# Nanobody recognition of a charged, aromatic site on acetolactate synthase

This site on acetolactate synthase from Rhodobacterales mixes exposed aromatic rings with charges of both signs. A binder must cover the rings without stranding charged groups away from water or a partner. No binding was measured here, and all structures and effects come from a structure prediction model.

Target sequence: MIQKAQISSVCALLAATSVQAQSMIEVPSGQPVTFQDVIWEAEGDENTYRFRYIAPEIARDGGSIDFDEAEGDLRYLCEQSALPALKRKERPVARIVITLSDRPVAFGETDPQATQFFDSYTPQGNSCIWEGF

Starting nanobody: EVQLVESGGRLVRTGGSLRLSCAASGFTSSIRVMGWFRQAPGKEREVVAAIKTSSGEATHASFVKGRFTISRDNAKNTVYLQMNSLKPEDTAVYYCAAMTYSGGPYLENYDYWGQGTQVTVSS

This is the structural model for those sequences.
């Protein structure tokens, strides 16, 4: 008689515990960086992959990292995080965009309080070549 | 807010040279990239060249390879486009643009644009 009802309740509670298995990504500035997600955009025959990362220290209020300090991190993430992941999946890639945000922002939305730094690159071998757009 | 003013567009002969200037004013410390774009009648606007304000790293569109060079005067918040070996197909309105951080919906967008300067290359 005992514990049969408890089994049913346990199923409902288990969904709440998978949390922050986020791995910190080491970057040249030493700031904390974690991966957020990847957005794939196809435009004609070209594929753009937007790799989005969270970097709290770039915040305008209280952050210790400005764009000049983070610029090397952007290229590093392209070359050591994004490009290897795309090569493992054998995805055709015309363009990689690397984004740092001090907080999560839904893709396509504006948050005036968020600080975001980004650069776009063309992959060339194992390197990311900066694009101006 | 940032304001951009282009100058230097004019009529030149095929094979000639021209230098465009773009002066930035206002909150220029927020500018991360400056670029040149062009639009010919009936065509979509296209990138010509871009330069980072931090490092001076520059890129150029393949169709201007070896002919056009973007440069920047850090002290004056001014970018230039040196245009050599001009062809009739380079005829367009040339626009200066600046990319700042804004948190907007498209992270690559150039946020500020000048009014444009006309370049005409005659045969």
């Amino acid at each position: 008689m005992i514990q049969k009802a408890q089994i049913s309740s346990v199923c409902a509670l288990l969904a709440a515990t998978s949390v922050q298995a986020q791995s910190m990504i080491e970057v040249p500035s030493g700031q904390p960086v974690t991966f957020q997600d990847v957005i794939w955009e196809a435009e004609g025959d070209e594929n753009t992959y937007r790799f989005r990362y969270i970097a709290p220290e770039i915040a305008r209020d209280g952050g210790s990292i400005d764009f000049d300090e983070a610029e090397g991190d952007l290229r590093y993430l392209c070359e050591q995080s994004a490009l290897p992941a795309l090569k493992r999946k054998e995805r055709p890639v015309a363009r990689i965009v690397i984004t740092l945000s001090d907080r999560p922002v839904a893709f396509g939305e504006t948050d005036p309080q968020a600080t975001q730094f980004f650069d776009s690159y063309t992959p060339q071998g194992n390197s990311c070549i900066w694009e101006g757009f | 807010e940032v304001q951009l003013v282009e100058s230097g567009g004019r009529l030149v002969r095929t094979g000639g040279s021209l230098r465009l200037s773009c002066a930035a004013s206002g909150f220029t410390s927020s500018i991360r990239v400056m670029g040149w774009f062009r639009q010919a009648p009936g065509k979509e606007r296209e990138v010509v060249a871009a330069i980072k304000t931090s490092s001076g790293e520059a890129t150029h569109a393949s169709f201007v390879k070896g002919r056009f060079t973007i440069s920047r005067d850090n002290a004056k918040n001014t970018v230039y486009l040196q245009m050599n070996s001009l062809k009739p197909e380079d005829t367009a309105v040339y626009y200066c643009a600046a990319m700042t951080y804004s948190g907007g919906p498209y992270l690559e967008n150039y946020d500020y644009w000048g009014q444009g300067t006309q370049v005409t290359v005659s045969s």

Numbering is sequential along each chain and follows no antibody scheme. Initially, the nanobody's CDR1 loop meets target F67 and D119, CDR2 meets target E71, R75 and W130, and CDR3 lies against target F118. Each mutant is made from and compared with the baseline, the best design so far, and its mutations carry forward only if it becomes the new baseline.

## CDR3 and the strand around target F118

The first mutation, M99I, replaces a CDR3 methionine that rests on target F118. Computed binding is essentially unchanged. Isoleucine finds no lasting partner, and binder E108 loses its salt bridge to target R50, suggesting that neither original contact is essential.

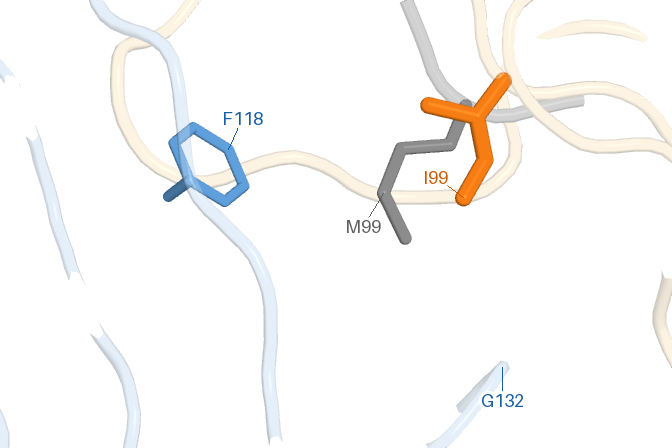
M99I beside target F118 and G132, with the old side chain gray, the new one orange and target residues blue. Dashes in these pictures mark polar contacts in a single prediction; the text goes by what most predictions agree on, which may be fewer bonds.

Y101P removes a CDR3 tyrosine lying against target T115 and Q116. The mutant ranks better and becomes the baseline. Proline meets target F117 instead, and its rigid ring may steady the loop enough to outweigh losses elsewhere, including binder E108's bridge to target R50.

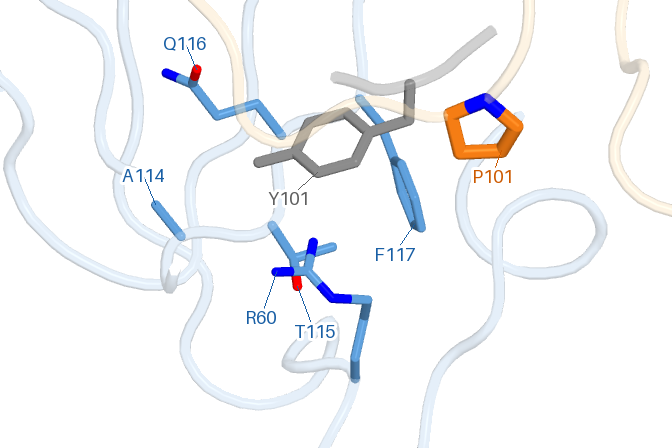
Y101P with target R60, T115, Q116 and F117.

K52R alters a CDR2 lysine that pairs with target E71 and D119, while P105L and Y106N alter CDR3 residues touching target G108 to T110 and F107, respectively. The combination underperforms in silico. It cannot be placed reliably, so contacts do not reveal which mutation is responsible.

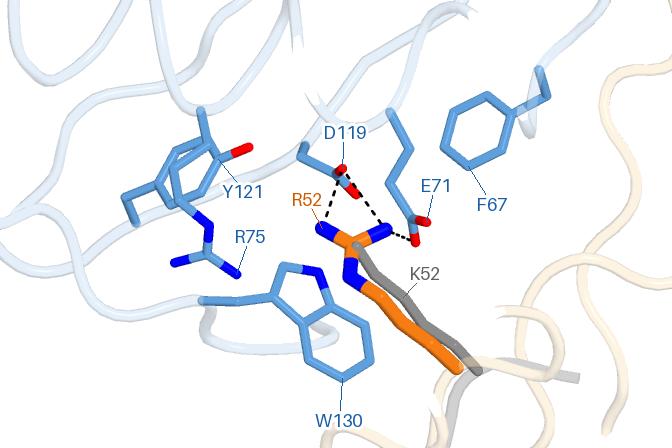
K52R among target E71, R75, D119 and W130.

In CDR3, G103V and G104E replace glycines that graze target Q116, and Y106R replaces the tyrosine on target F107. Computed binding goes up sharply, and all three enter the baseline. The nanobody shifts, with E104 bridging to target R50 and lying against V97 and F118, while binder P101 reaches target F67 and binder T59 bonds to the backbone of target G132. Binder V103 makes little contact and R106 sits near the like charge of target R50, so the glutamate is a plausible contributor, although this mutant does not isolate it.

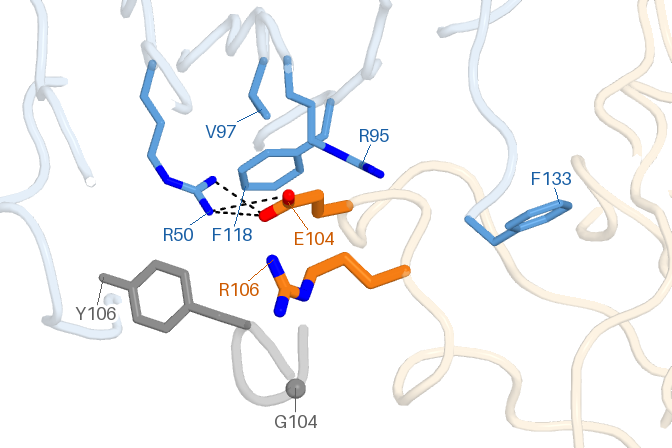
Y106R and G104E near target R50, R95, V97 and F118, with the old binder laid onto the new pose.

V33F changes a CDR1 valine on target W130, P101V the proline on target F67, and E104V the glutamate paired with target R50. The result is a far poorer predicted binder, with no dependable placement. Crowding, a looser loop and the lost charge are all possible causes.

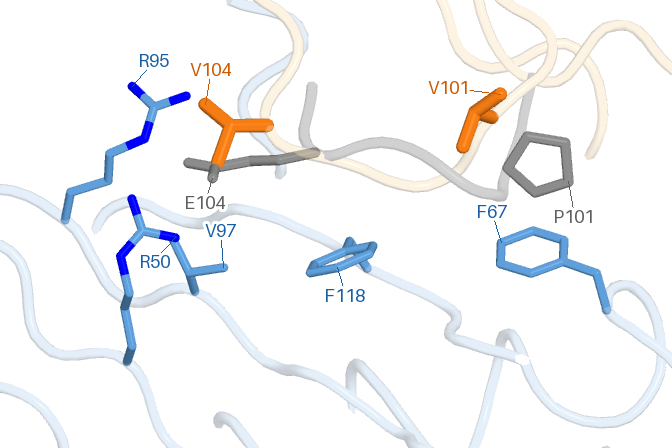
E104V and P101V, laid onto the earlier pose, near target R50, F67 and F118.

## The helical face and the target's terminal loop

K52N shortens the lysine that lies on target W130 and bridges to E71 and D119, close to target R75. The mutant ranks about level with the baseline, which stays. Asparagine hydrogen-bonds to E71 and still touches W130. Relief from repulsion by R75 may offset the lost salt bridges.

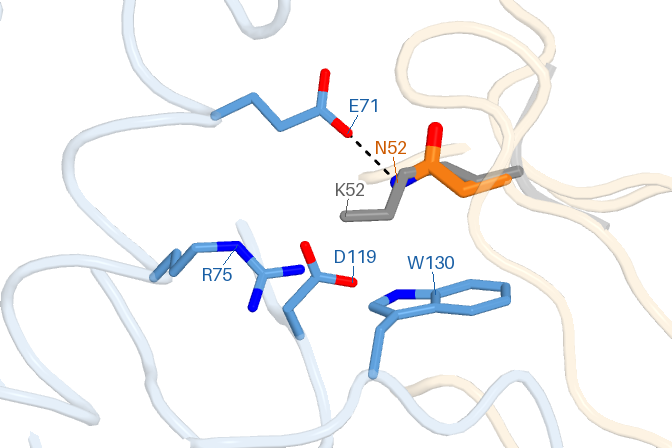
K52N with target E71, R75, D119 and W130.

P101Q replaces the proline on target F67, while V103G and E104G restore glycines where the binder skims target F118 and pairs with target R50. Together they are expected to reduce affinity greatly. The nanobody moves, and neither Q101 nor G104 holds a stable contact, consistent with a more flexible, poorly anchored CDR3.

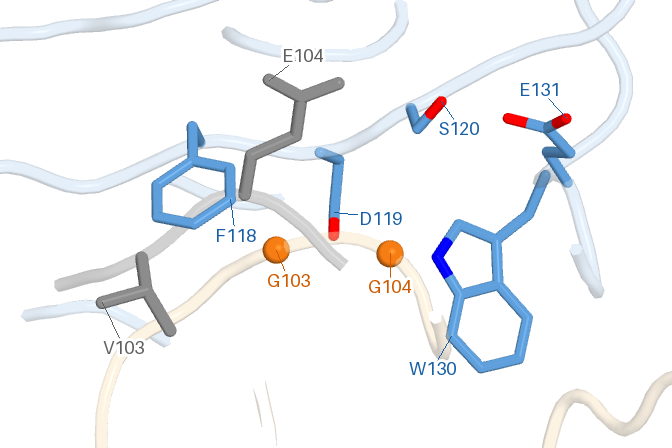
E104G and V103G near target F118, D119 and W130, with the old binder laid onto the new pose.

T59L removes a CDR2 threonine bonded to the backbone of target W130 and G132. It comes with S102I, at a serine brushing target Q116 and F118, and R106Q, beside target R50. This mutant ranks far worse, and its position is uncertain. Leucine lacks threonine's hydrogen-bonding hydroxyl, but the other mutations may matter as much.

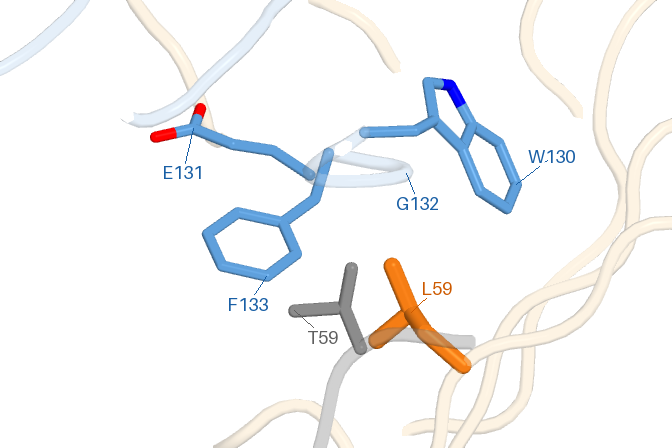
T59L beside target W130 through F133.

K52R returns at the lysine bridging target E71 and D119, now with P101G at the proline on target F67 and Y110K at a CDR3 tyrosine bonded to the backbone of target G132. Computed binding goes down. In a shifted pose, arginine keeps the lysine's contacts, whereas G101 only grazes target F118 and K110 has no regular partner. The CDR3 mutations therefore seem the likelier cause.

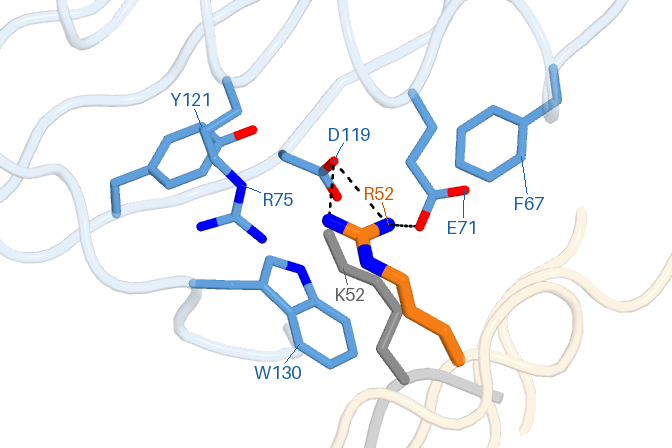
K52R with target F67, E71, R75, D119 and W130.

I51Y enlarges a CDR2 residue that scarcely reaches target W130. The mutant is a poorer predicted binder. Tyrosine makes no closer contact, although binder A50 gains target W130 and binder L107 loses target F133. These small changes do not clearly explain the decline.

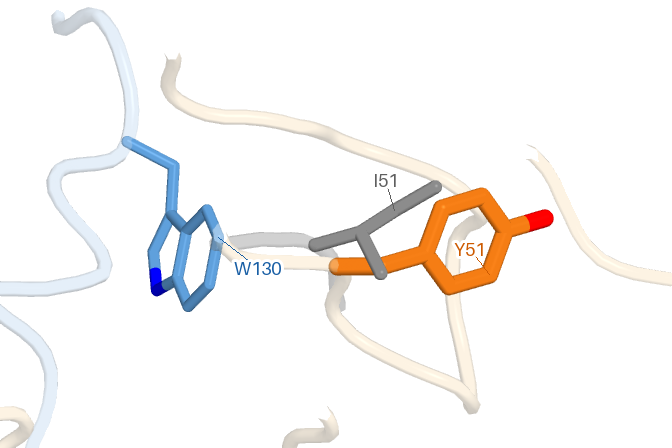
I51Y beside target W130.

R32H exchanges the CDR1 arginine that rests on target F67 and forms a salt bridge with D119. It is expected to enhance affinity and joins the baseline. Histidine keeps both partners, now meeting D119 through a hydrogen bond. A compact ring may fit here with less loss of freedom than a long, flexible arginine.

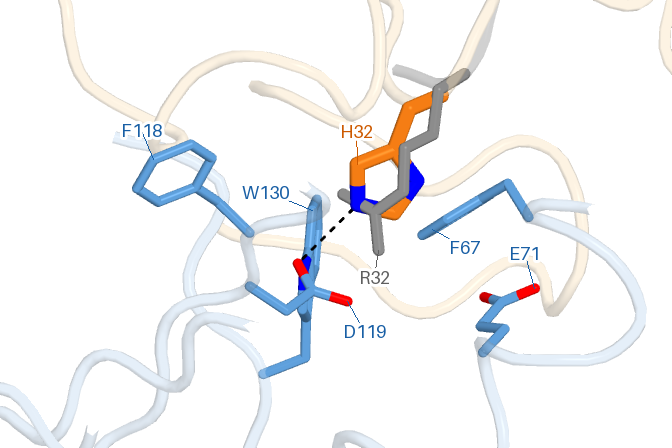
R32H with target F67, E71, F118 and D119.

## The basic patch and its aromatic neighbours

Binder E104 now pairs with both target R50 and R95. E104R reverses its charge, alongside R106N near target R50 and Y110D at the tyrosine bonded to target G132. The mutant underperforms heavily in silico. The pose changes, leaving R104 skimming target T110 and Q116, N106 hardly reaching target R50, and D110 without a steady partner. Repulsion of R104 by the target's arginines probably contributes.

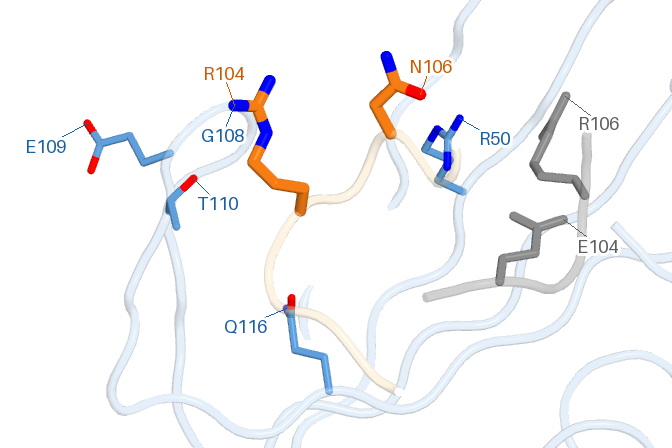
E104R and R106N near target R50, T110 and Q116, with the old binder laid onto the new pose.

E104G alone deletes the side chain that bridges those arginines and covers target V97 and F118. Computed binding goes down steeply. Glycine merely brushes target T110, and binder T59 and P101 lose their hydrogen bonds to the target backbone. This isolates the glutamate's importance and suggests that it also holds other contacts in register.

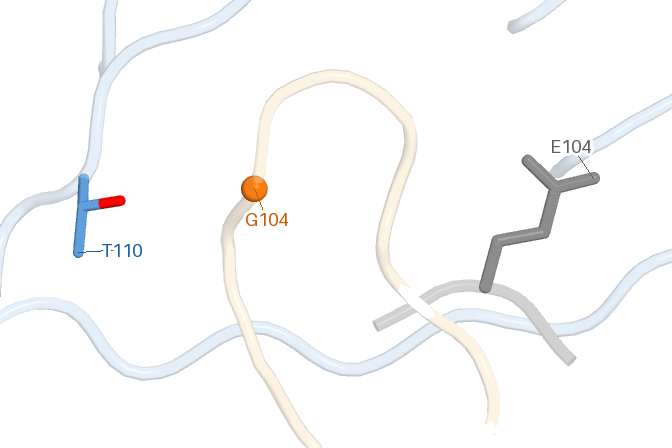
E104G near target T110, with the old binder laid onto the new pose.

P101Q alone replaces a proline that now sits against target F67 and F117 and shares a backbone hydrogen bond with F118. The mutant ranks far worse. Glutamine makes no persistent contact, and binder H32 loses its bond to target D119. As tyrosine was also less favored here, proline probably supplies both a compact nonpolar surface and a suitable backbone shape.

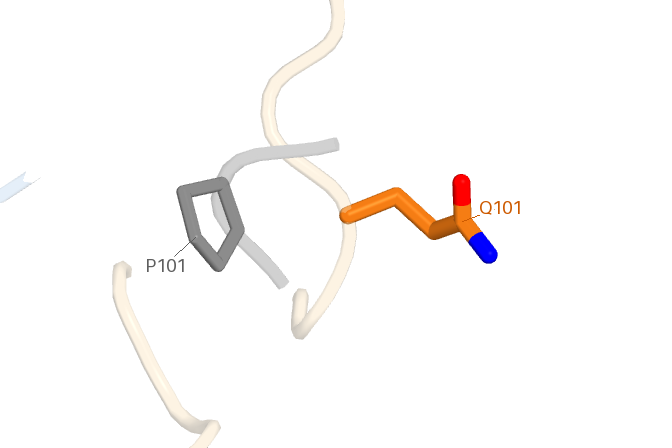
P101Q, with the old binder laid onto the new pose and no target residue close enough to draw.

K52W puts an indole in place of the lysine among target E71, D119 and W130. A large reduction in affinity is expected, and no reliable arrangement emerges. Since asparagine is tolerated without salt bridges, excess bulk in a polar space is a likelier cause than lost charge.

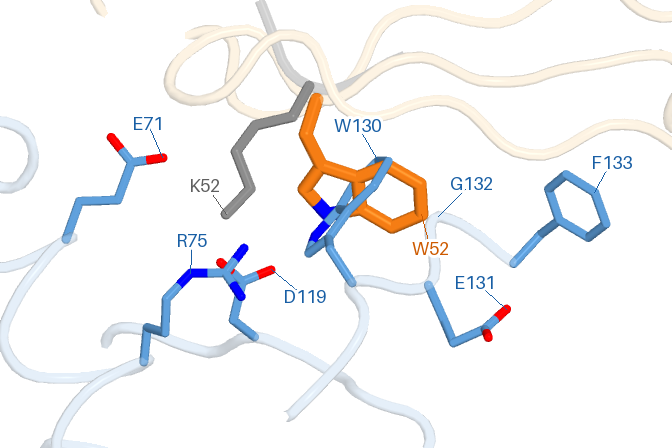
K52W, laid onto the earlier pose, near target E71, R75, D119 and W130.

E104W substitutes an aromatic ring for the glutamate spanning target R50, R95, V97 and F118. This is a much poorer predicted binder. Tryptophan settles on no target residue, and the same backbone bonds disappear as with glycine. Nonpolar bulk apparently cannot replace a carboxylate beside these arginines.

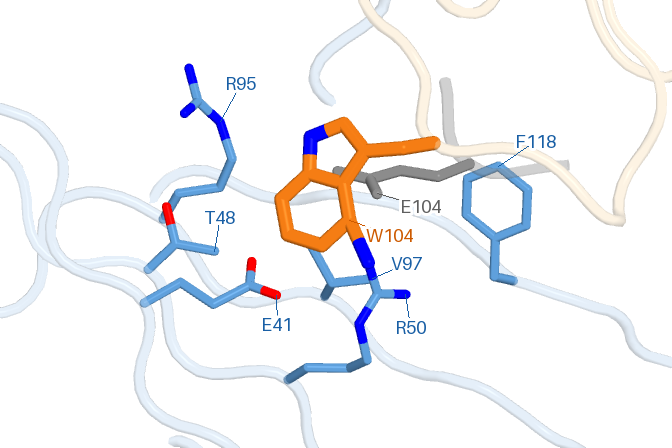
E104W with target R50, R95, V97 and F118.

H32Q changes the histidine on target F67 and D119, T59N the threonine on target G132 and F133, and M99G a methionine now only grazing target G132. Computed binding falls far below the baseline. Without a trustworthy model of this complex, the loss cannot be assigned to any one mutation.

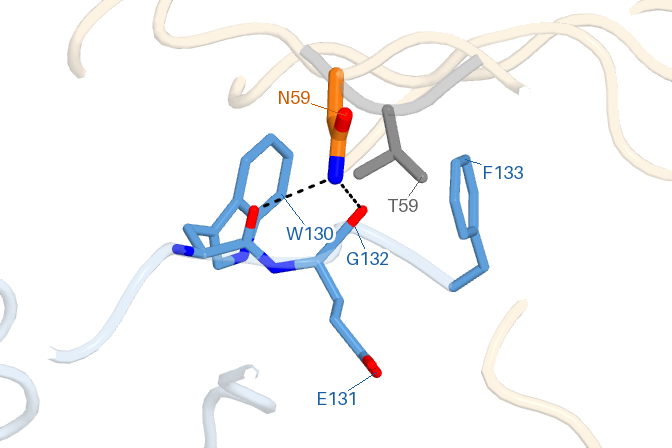
T59N beside target W130 through F133.

## What the site asks of a binder

The best design carries R32H, Y101P, G103V, G104E and Y106R. It ranks far better than the start, and its interface is predicted with confidence.

Final sequence: EVQLVESGGRLVRTGGSLRLSCAASGFTSSIHVMGWFRQAPGKEREVVAAIKTSSGEATHASFVKGRFTISRDNAKNTVYLQMNSLKPEDTAVYYCAAMTPSVEPRLENYDYWGQGTQVTVSS

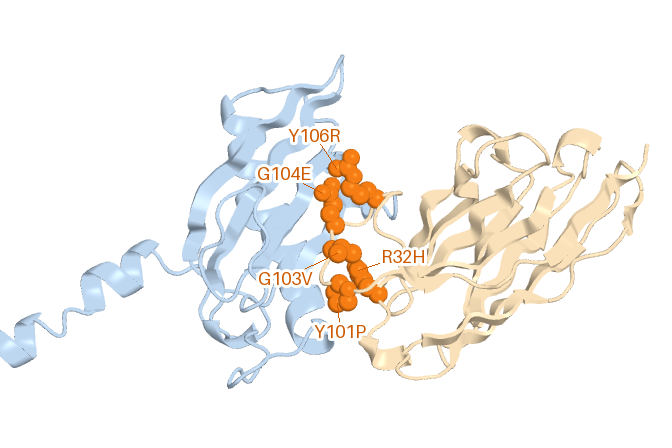
The final complex, with the target pale blue, the binder pale orange and side chains that differ from the start as orange spheres.

The predictions most clearly favor glutamate at binder position 104, pairing with target R50 and R95 while covering V97 and F118, and proline at binder position 101, against target F67 and F117. At position 32 they prefer histidine to arginine for meeting target F67 and D119. Position 52 accepts lysine or asparagine, both able to donate a hydrogen bond to target E71.

Binder T59 and Y110 bond to the backbone of target G132, while binder V33, V47, A50 and L107 provide nonpolar cover for target W130 and F133. These contacts seem worth retaining, although none is tested singly, and the separate value of binder V103 and R106 is likewise unknown.

The predictions disfavor removing the acid at 104, replacing the proline at 101, and introducing large aromatic rings at 51 or 52. Despite the target's aromatic surface, they favor compact packing and well-placed polar partners over added bulk.